The surface that this nanobody covers on YloU, an alkaline shock family protein from Pseudonocardia, is made of an alanine-rich helix, neighbouring strands that mix arginines with leucines, and loops containing proline. The helix presents mostly small nonpolar side chains, while the strands offer positive charge and backbone groups able to form hydrogen bonds. Nothing here has been measured: all structures and outcomes come from computational prediction.

The target sequence is: MPDVPDRAADVAAAVLAHPDIARLDGGPFGTVASYRPGRRRLLGVRIGAGDEPVELAVVVRLGTPLPQLAEELGAVVRGVLGPVPVEVTFSDVVSAPGPAAARPGGDRPDP

The starting nanobody is: QVQLQESGGGLVQAGGSLRLSCAAAGRTDGIIVMGWFRQAPGKEREFVGTMRWSNGNTYYADSVKGRFIISRDNAKNTVYLQMNSLKPEDTAVYYCAAVDINDEDFGRFNYWGQGTQVTVSS

This is the structural model for those sequences.
């Protein structure tokens, strides 16, 4: 595969691989995002300038207590980016990965 | 577009093993995570395990840890699920899924295979 010089994509991959993460999300104001070449927007990860915290916004599956999950996700991000502060927003909690078209009115897509 | 094809399902006795394969085809350069999910009859689809594509790191549901192993073929966009010490409760349709960072619906598993049946008899 071609090398993708995109630290935000690396963070997104690490976070999405975590069992308790259903999806990334833009946060309550839609502001947790990164921009990739070609106008593609990556929601859920924002790597700020300088010493600003890295921001995550995620939708999670019901399971791990949220304070523990926040610590785990912080460690995940620091495994990718090195020692940085991390702020995690939990936008929603869902029960399971979403069935494709089996859920009429799917106002909250799953996984 | 990514196309996923599972194979390797079948009938196996409890305590046995099975190896599932999932081949990714099409435009695969944006795949960042591949994973396995399963759905038993009358139940919701559940997480089984994932692999972060850049470094091969894996994550598993507690119900399968120590018994299931995800691996990949270094030369191919193929992920495997080695299922050992199978139990009747592992009976399900197993789905391969992928996250493609280049899709507008990124941020979740946006590509899914058609599924392969695994039946574990007691």
């Amino acid at each position: 595969m071609p090398d993708v010089p995109d630290r935000a994509a690396d963070v997104a991959a690490a976070v999405l691989a975590h069992p308790d993460i259903a999806r990334l999300d833009g946060g309550p104001f839609g502001t947790v995002a990164s921009y990739r070449p070609g106008r593609r927007r990556l929601l859920g990860v924002r790597i700020g300038a300088g010493d600003e915290p890295v921001e995550l916004a995620v939708v999670v599956r019901l399971g791990t207590p949220l304070p523990q999950l926040a610590e785990e996700l912080g460690a995940v991000v620091r495994g990718v980016l090195g020692p940085v502060p991390v702020e995690v927003t939990f936008s929603d909690v869902v029960s399971a990965p979403g069935p494709a078209a089996a859920r009429p009115g799917g106002d909250r897509p799953d996984p | 577009q990514v196309q996923l094809q599972e194979s390797g399902g079948g009938l196996v006795q409890a305590g046995g093993s099975l190896r599932l394969s999932c081949a990714a085809a099409g435009r695969t350069d944006g795949i960042i995570v591949m994973g396995w999910f399963r759905q038993a009859p009358g139940k919701e689809r559940e997480f089984v395990g994932t692999m972060r594509w850049s470094n091969g790191n894996t994550y598993y549901a507690d119900s399968v840890k120590g018994r299931f192993i995800i691996s990949r073929d270094n030369a191919k966009n193929t992920v495997y699920l080695q299922m050992n010490s199978l139990k009747p409760e592992d009976t399900a349709v197993y789905y391969c899924a992928a996250v493609d960072i280049n899709d507008e619906d990124f941020g979740r598993f946006n590509y899914w295979g058609q599924g392969t049946q695994v039946t574990v008899s007691s």

Residues are numbered sequentially along each chain, not by an antibody scheme. At the outset, all three CDRs meet the target helix, CDR3 also extends over the strands, and framework residues meet the loops around target Pro19 and Pro97. Each mutant is compared with the working design, the best sequence up to that point.

## Mutant 1: position 33

Val33Ile, in CDR1, scores far below the starting design. The valine rests against Ala13 and Ala17 of the target helix, whereas with isoleucine the nanobody cannot be placed reliably on the target. The swap adds only a methylene group and keeps the nonpolar, branched character, which suggests that there is little spare room here.

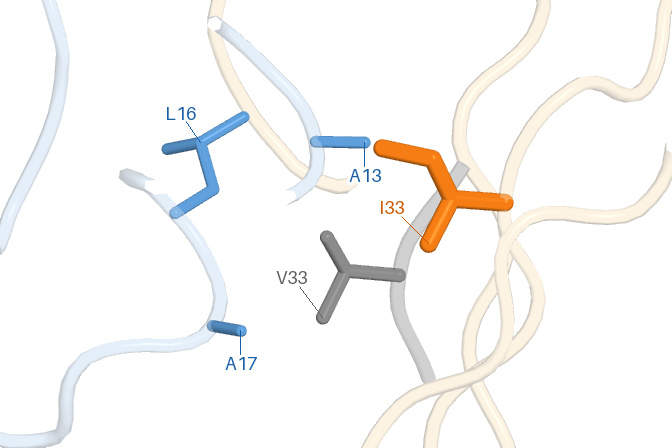
Val33Ile beside target Ala13, Leu16 and Ala17, with the old side chain in gray, the new one in orange and target residues in blue. Dashes in these pictures mark polar contacts in a single prediction; the text follows the consensus of the predictions, so the two can differ.

## Mutant 2: positions 28 and 53

Thr28Ser/Trp53His leaves predicted binding about where it was. Trp53 in CDR2 lies against the target's terminal Met1, which Thr28 in CDR1 only grazes. Neither replacement keeps a consistent contact, and binder Asn102 loses its backbone hydrogen bond to target Arg40. Chain ends are often mobile, so covering this one may be worth little. The swaps are not kept.

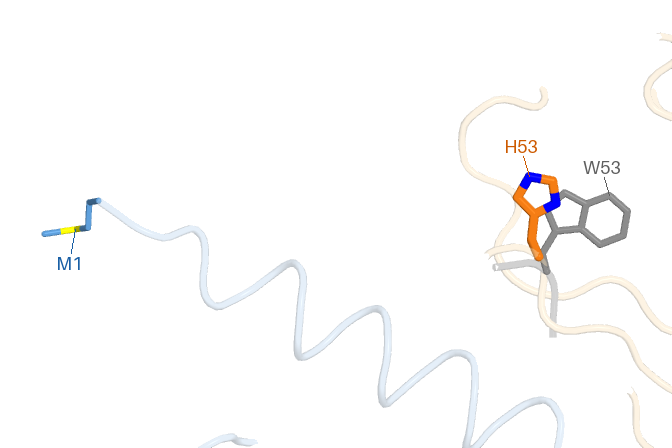
Trp53His beside target Met1.

## Mutant 3: position 101

Ile101Trp, in CDR3, is predicted to destabilize the complex. Isoleucine sits between helix and strands, touching target Ala9, Arg36 and Leu42, with its backbone hydrogen-bonded to Arg36. Tryptophan still meets Ala9 and Arg36 but gives up Leu42 and the hydrogen bond, and binder Glu44 parts from target Ala96. A broad, rigid ring probably fits this junction less well than a compact aliphatic group.

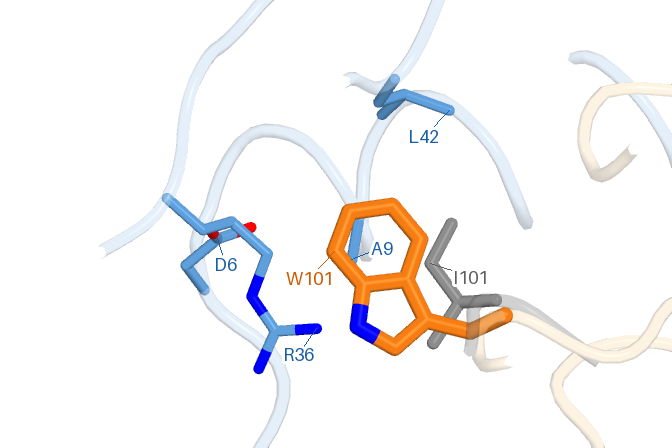
Ile101Trp among target Ala9, Arg36 and Leu42.

## Mutant 4: position 59

Tyr59Gln, in CDR2, scores level with the starting design and is not adopted. Tyrosine covers target Ala17, His18 and Pro19, where the helix runs into a loop. Glutamine only brushes Ala17, and the nanobody settles differently. The contacts do not explain why this loss costs so little.

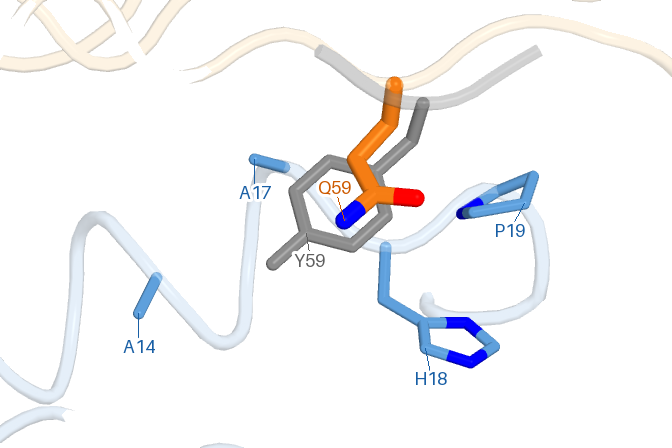
Tyr59Gln near target Ala17, His18 and Pro19.

## Mutant 5: position 52

Arg52Ile, in CDR2, gives a better predicted binder and becomes the working design. Arginine lies over target Ala13 and Ala14; isoleucine meets both and adds Ala17. The nanobody repositions, and its Asn102 loses the backbone hydrogen bond to target Arg40. Alanine methyl groups offer nothing to a charge, so a short, branched hydrocarbon is plausibly the better match for this face of the helix.

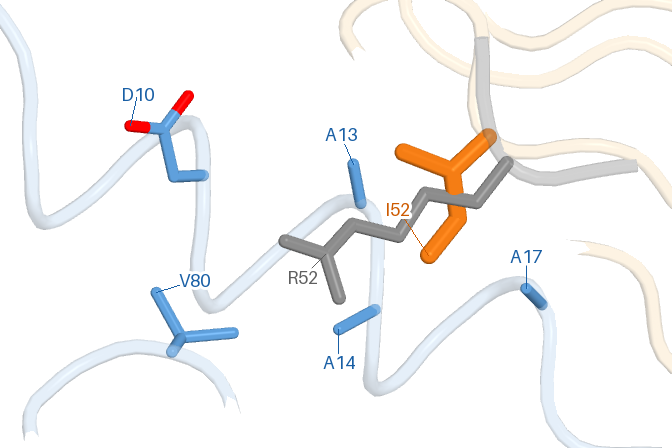
Arg52Ile with target Asp10, Ala13, Ala14 and Ala17.

## Mutant 6: positions 52 and 109

Ile52Leu/Phe109Leu is expected to hurt binding badly. In the working design, Ile52 spans target Ala13, Ala14 and Ala17, while Phe109 in CDR3 just reaches target Leu16. The mutant yields no dependable binding geometry. Both swaps preserve hydrophobicity, which points toward shape as the cause, but this pair alone cannot show which position matters.

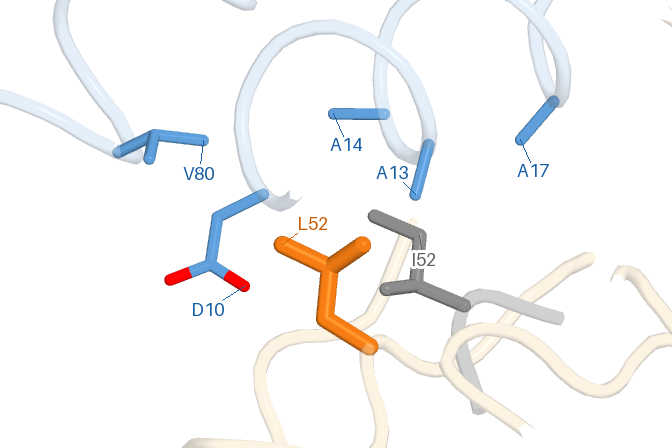
Ile52Leu near target Ala13, Ala14 and Ala17.

## Mutant 7: position 50

With Thr50Phe in CDR2, the nanobody scores far below the working design. Threonine both touches target Ala17 and hydrogen-bonds to its backbone; carbonyls at the end of a helix are often free to take such a partner. Phenylalanine has no hydroxyl and is much larger. Either difference could be responsible, and the mutant's placement is too uncertain to tell them apart.

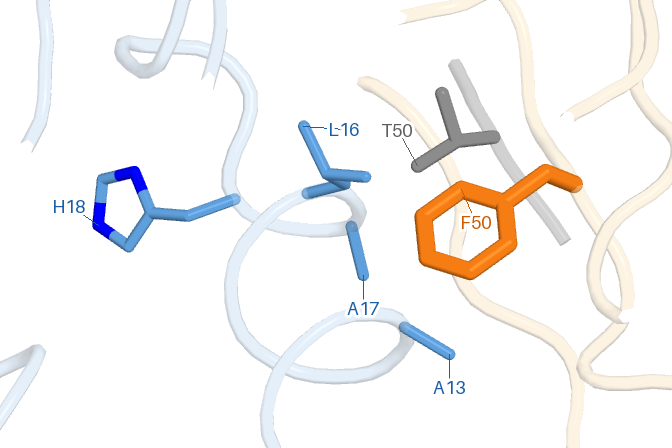
Thr50Phe beside target Leu16, Ala17 and His18.

## Mutant 8: position 59

Tyr59Phe is expected neither to help nor to hurt, and tyrosine stays. In the working design, which now carries Ile52, Tyr59 rests on target Ala17 alone. Phenylalanine does the same despite some movement of the nanobody, so the tyrosine hydroxyl appears dispensable.

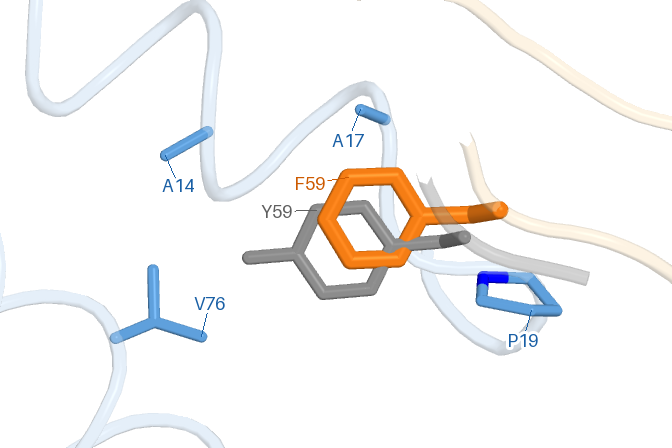
Tyr59Phe with target Ala14, Ala17, Pro19 and Val76.

## Mutant 9: position 59

Tyr59Trp is predicted to stabilize the complex and joins Ile52 in the working design. Where tyrosine reaches only target Ala17, the indole extends over His18 and Pro19 too, and aromatic faces often associate well with proline rings. The wider nonpolar cover may account for the gain. However, glutamine gave up these same neighbours without penalty when Arg52 was present, so the benefit may depend on the indole itself or on having Ile52 nearby.

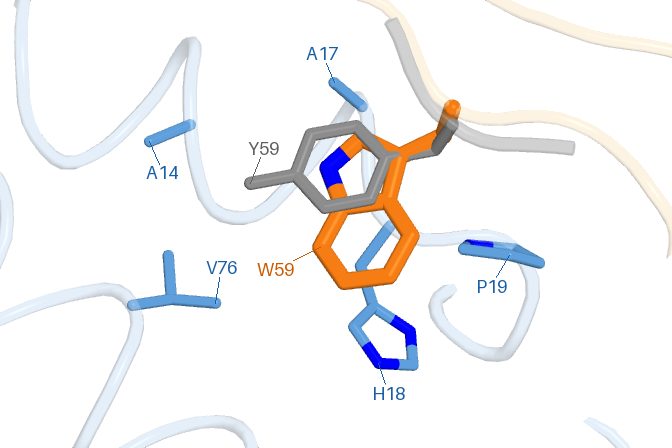
Tyr59Trp alongside target Ala17, His18 and Pro19.

## Mutant 10: positions 32 and 50

Ile32Glu/Thr50Trp is a much poorer predicted binder. Ile32 in CDR1 normally leans on target Ala13, and Thr50 bonds to the backbone of target Ala17; the mutant has no trustworthy arrangement on the target. One swap brings a charge to a nonpolar contact, and the other replaces a small hydroxyl-bearing side chain with the bulkiest ring. Their effects cannot be separated.

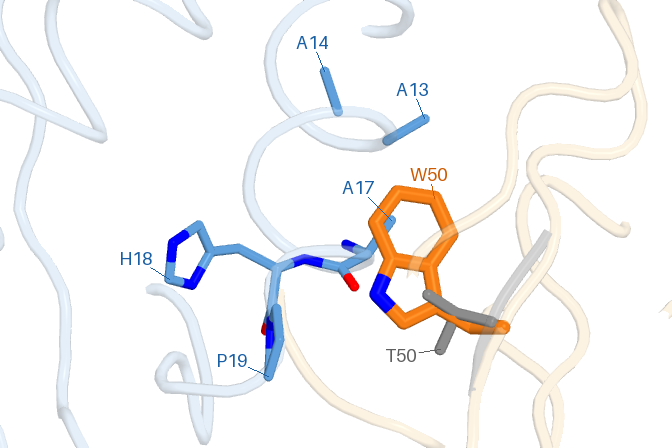
Thr50Trp, superimposed on the earlier design's pose, with target Ala13, Ala17, His18 and Pro19.

## Mutant 11: position 105

Asp105Pro, in CDR3, makes no appreciable difference to predicted stability and is left behind. Aspartate has only a glancing contact with Arg108 in the target's tail, and proline has no persistent partner. Binder Asp103 also loses its salt bridge to that arginine, which suggests that this attachment to the tail contributes little.

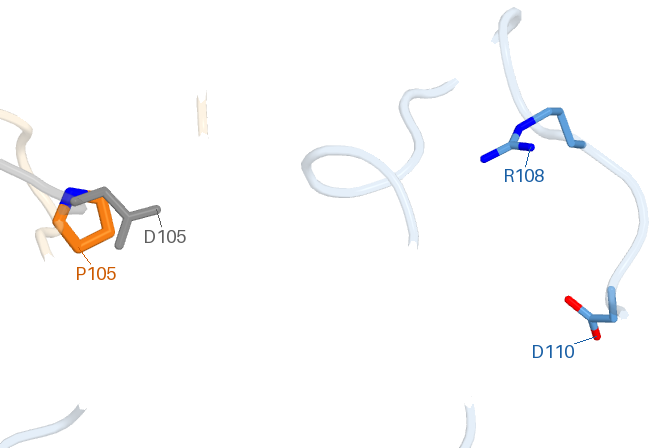
Asp105Pro with target Arg108 and Asp110.

## Mutant 12: position 52

Ile52Leu on its own is predicted to destabilize the complex severely. Leucine retains target Ala13 and Ala14 but misses Ala17, and binder Trp59 loses touch with target His18. Leucine branches one carbon farther from the backbone than isoleucine, so the same volume may sit awkwardly against the helix. This swap could be enough to account for mutant 6, leaving the effect of Phe109Leu unknown.

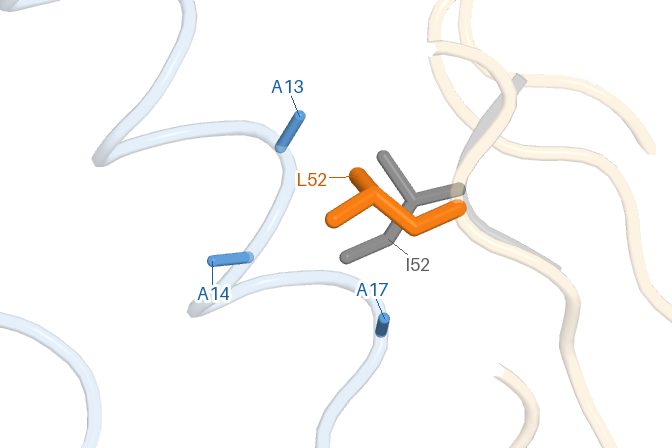
Ile52Leu beside target Ala13, Ala14 and Ala17.

## Mutant 13: positions 52 and 99

Ile52Ala/Val99Tyr scores far below the working design. Alanine keeps only target Ala13, while tyrosine in CDR3 turns a marginal contact with target Leu16 into a full one. The nanobody moves, bringing its Ile32, Val33 and Phe37 against target Ala12, Leu16 and Ala100, respectively.

In exchange, binder Gly107 loses its backbone hydrogen bond with target Leu24, and binder Glu44 and Asp103 part from target Ala96 and Arg108. The new nonpolar contacts apparently do not make up for what is disturbed, though neither swap can be singled out.

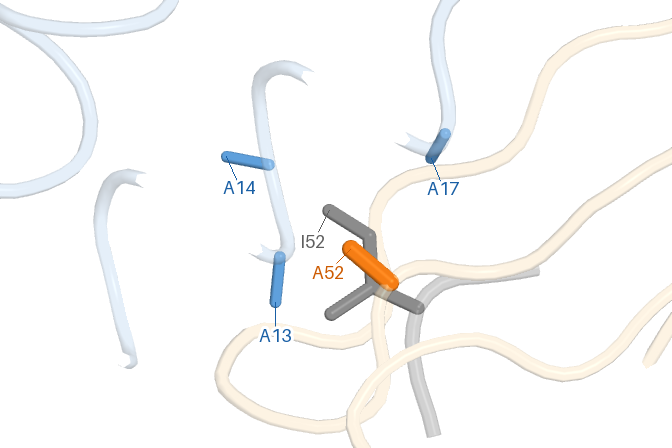
Ile52Ala with target Ala13, Ala14 and Ala17.

## Mutant 14: positions 50 and 108

Thr50Arg/Arg108Phe is expected to hurt greatly. The binder's Arg108, in CDR3, lies against target Arg23 despite their shared charge and forms a salt bridge with target Asp110. Phenylalanine would remove repulsion and attraction together, while arginine at position 50 replaces the hydroxyl bonded to target Ala17. No reliable complex emerges. Every mutant that enlarges Thr50 has fared this way, although only Thr50Phe isolates that position.

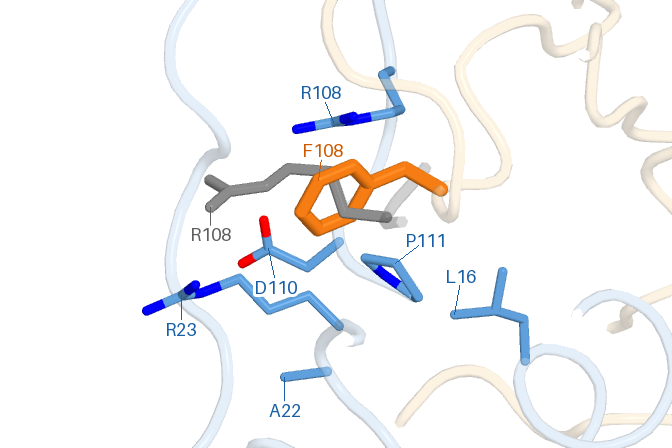
Binder Arg108Phe near target Ala22, Arg23 and Asp110.

## Mutant 15: position 104

Glu104Asp, in CDR3, scores on a par with the working design and is not retained. Glutamate hardly reaches target Arg40, whereas the shorter aspartate lies against it and forms a salt bridge. Elsewhere, binder Asp103 loses its bridge to target Arg108, and the charge of binder Arg108 is no longer close to target Arg23. These changes may cancel, or each may count for little, as is common for charges exposed to water.

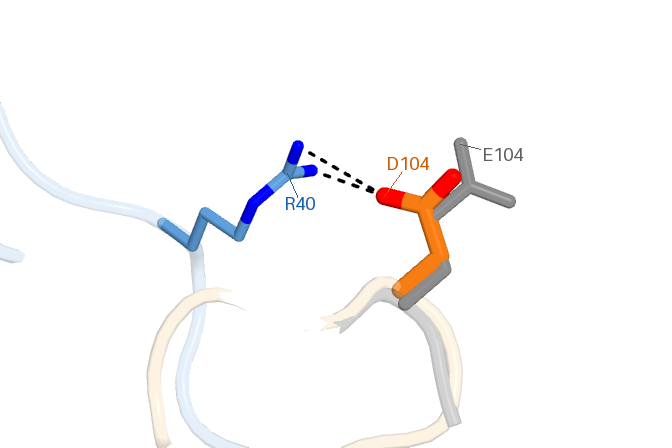
Glu104Asp next to target Arg40.

## Mutant 16: position 52

Ile52Val is a comparable predicted binder, so isoleucine remains. Valine touches only target Ala13, while binder Trp59 gains target Val76 and binder Glu44 loses target Ala96. Valine covers less of the helix than leucine yet fares much better, so coverage alone cannot explain this position. Valine and isoleucine both branch at the beta carbon, unlike arginine, leucine and alanine, and that shape may be what the site prefers.

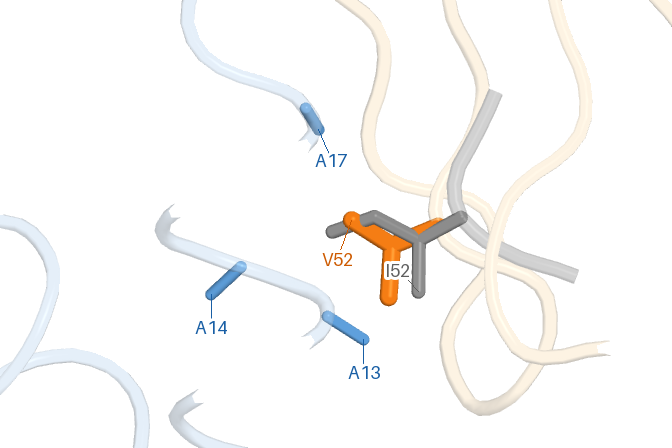
Ile52Val near target Ala13, Ala14 and Ala17.

## Mutant 17: position 109

Phe109Ile is expected to hurt binding. Phenylalanine only skims target Leu16; isoleucine makes no lasting contact, and the nanobody changes position. So slight a contact hardly explains the result. The ring may instead support the conformation of CDR3 from within the binder.

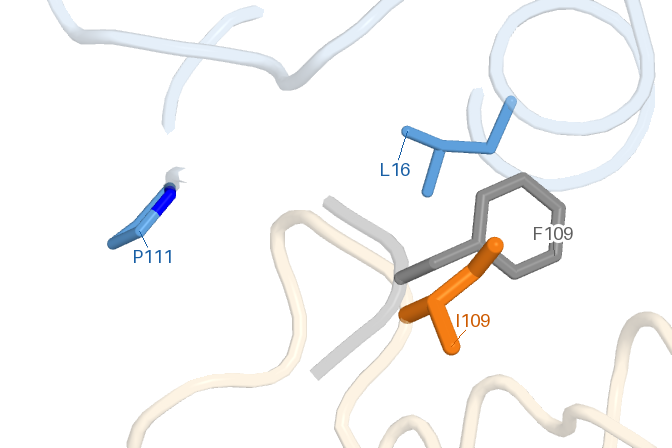
Phe109Ile with target Leu16 and Pro111.

## Mutant 18: positions 106 and 109

Phe106Ser/Phe109Trp scores above the working design, and both CDR3 swaps are carried forward. Phe106 makes a nonpolar contact with target Leu42. Serine instead pairs its backbone with those of target Arg41 and Leu43, and its hydroxyl also bonds to the Arg41 backbone. Trp109 remains peripheral, lightly touching target Leu16 and Ala22.

The rest of the loop adjusts: binder Glu104 gains a backbone hydrogen bond with target Arg41, binder Asp105 settles against the same residue, and binder Ile101 meets target Arg36. The bridge from binder Asp103 to target Arg108 is lost. A small polar residue plausibly lets CDR3 lie along the target strand, but tryptophan may help shape the loop, and the credit belongs to the pair.

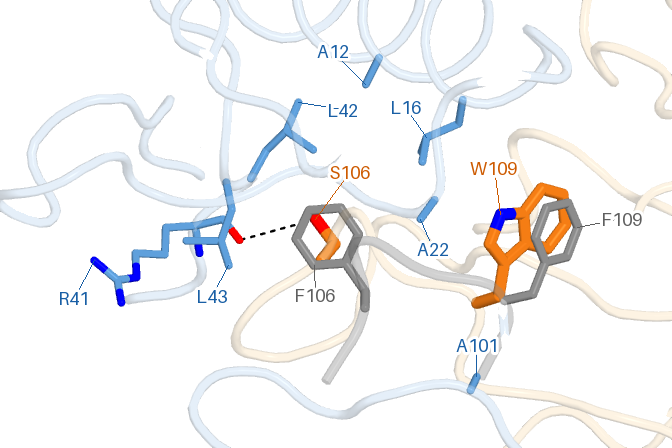
Phe106Ser/Phe109Trp with target Leu16, Ala22, Arg41, Leu42 and Leu43.

## Mutant 19: positions 102 and 107

Asn102Asp/Gly107Ala, in CDR3, gives a poorer predicted binder and is set aside. Asparagine hydrogen-bonds to target Arg40; aspartate bonds to it through its own backbone and forms a salt bridge with target Arg39. Alanine preserves glycine's backbone bond with target Leu24.

As the nanobody resettles, its Asp105 gains a salt bridge with target Arg40 and a backbone bond with target Leu43, and its Ile32 reaches target Ala12. However, binder Glu104 and Ser106 lose their backbone pairing with target Arg41, and binder Val99 leaves target Leu16. These losses may outweigh the added charge pairs, though which swap causes them is unresolved.

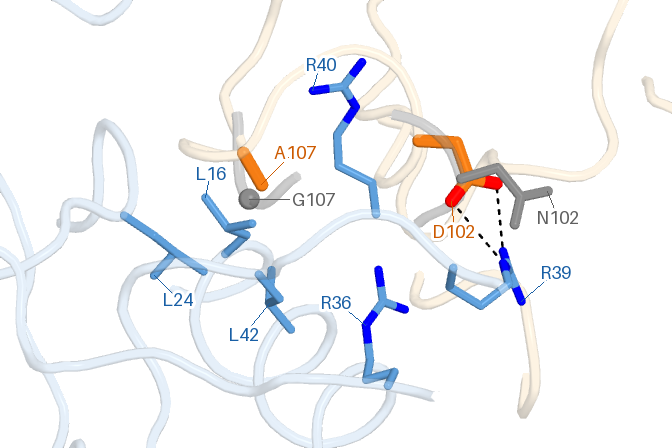
Asn102Asp/Gly107Ala with target Leu24, Arg36, Arg39 and Arg40.

## The resulting design

The best design overall is mutant 18, which carries Arg52Ile/Tyr59Trp/Phe106Ser/Phe109Trp. It scores far above the starting nanobody, and its interface is predicted with confidence.

Its sequence is: QVQLQESGGGLVQAGGSLRLSCAAAGRTDGIIVMGWFRQAPGKEREFVGTMIWSNGNTWYADSVKGRFIISRDNAKNTVYLQMNSLKPEDTAVYYCAAVDINDEDSGRWNYWGQGTQVTVSS

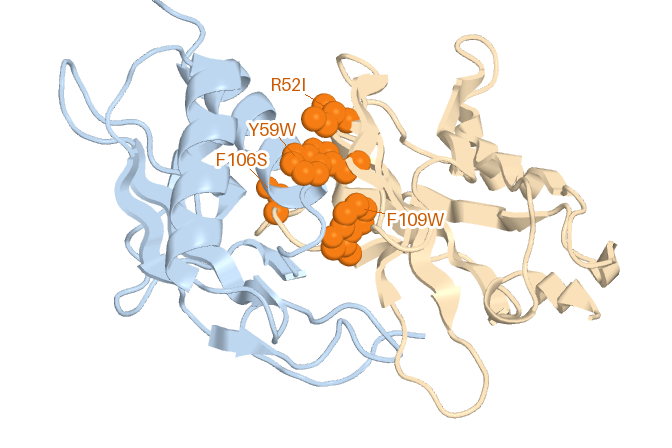
The whole final complex, with the target in pale blue, the binder in pale orange and the side chains that differ from the start as orange spheres.

## What this target wants from a binder

Against the target helix at Ala13, Ala14 and Ala17, the predictions favor compact, beta-branched binder side chains: valine at 33, threonine at 50 with its bond to the target backbone, and isoleucine or valine at 52. Where the helix gives way to target His18 and Pro19, they favor tryptophan at binder position 59.

Along the strands, they favor isoleucine over tryptophan at 101 and a CDR3 whose backbone, at positions 104, 106 and 107, pairs with target Arg41, Leu43 and Leu24. Serine at 106 together with tryptophan at 109 supports this arrangement, with Asn102 and Gly107 left in place. Framework Phe37, Glu44 and Phe47 meet the target loops, but their preferences are untested.

The predictions argue against extra bulk at binder positions 33 and 50, leucine at 52, and trading the aromatic ring at 109 for isoleucine. Mutants with new salt bridges to the target's arginines bring no predicted gain. On this surface, the better predicted binders are those that match the shape of the helix and hydrogen-bond to the target backbone.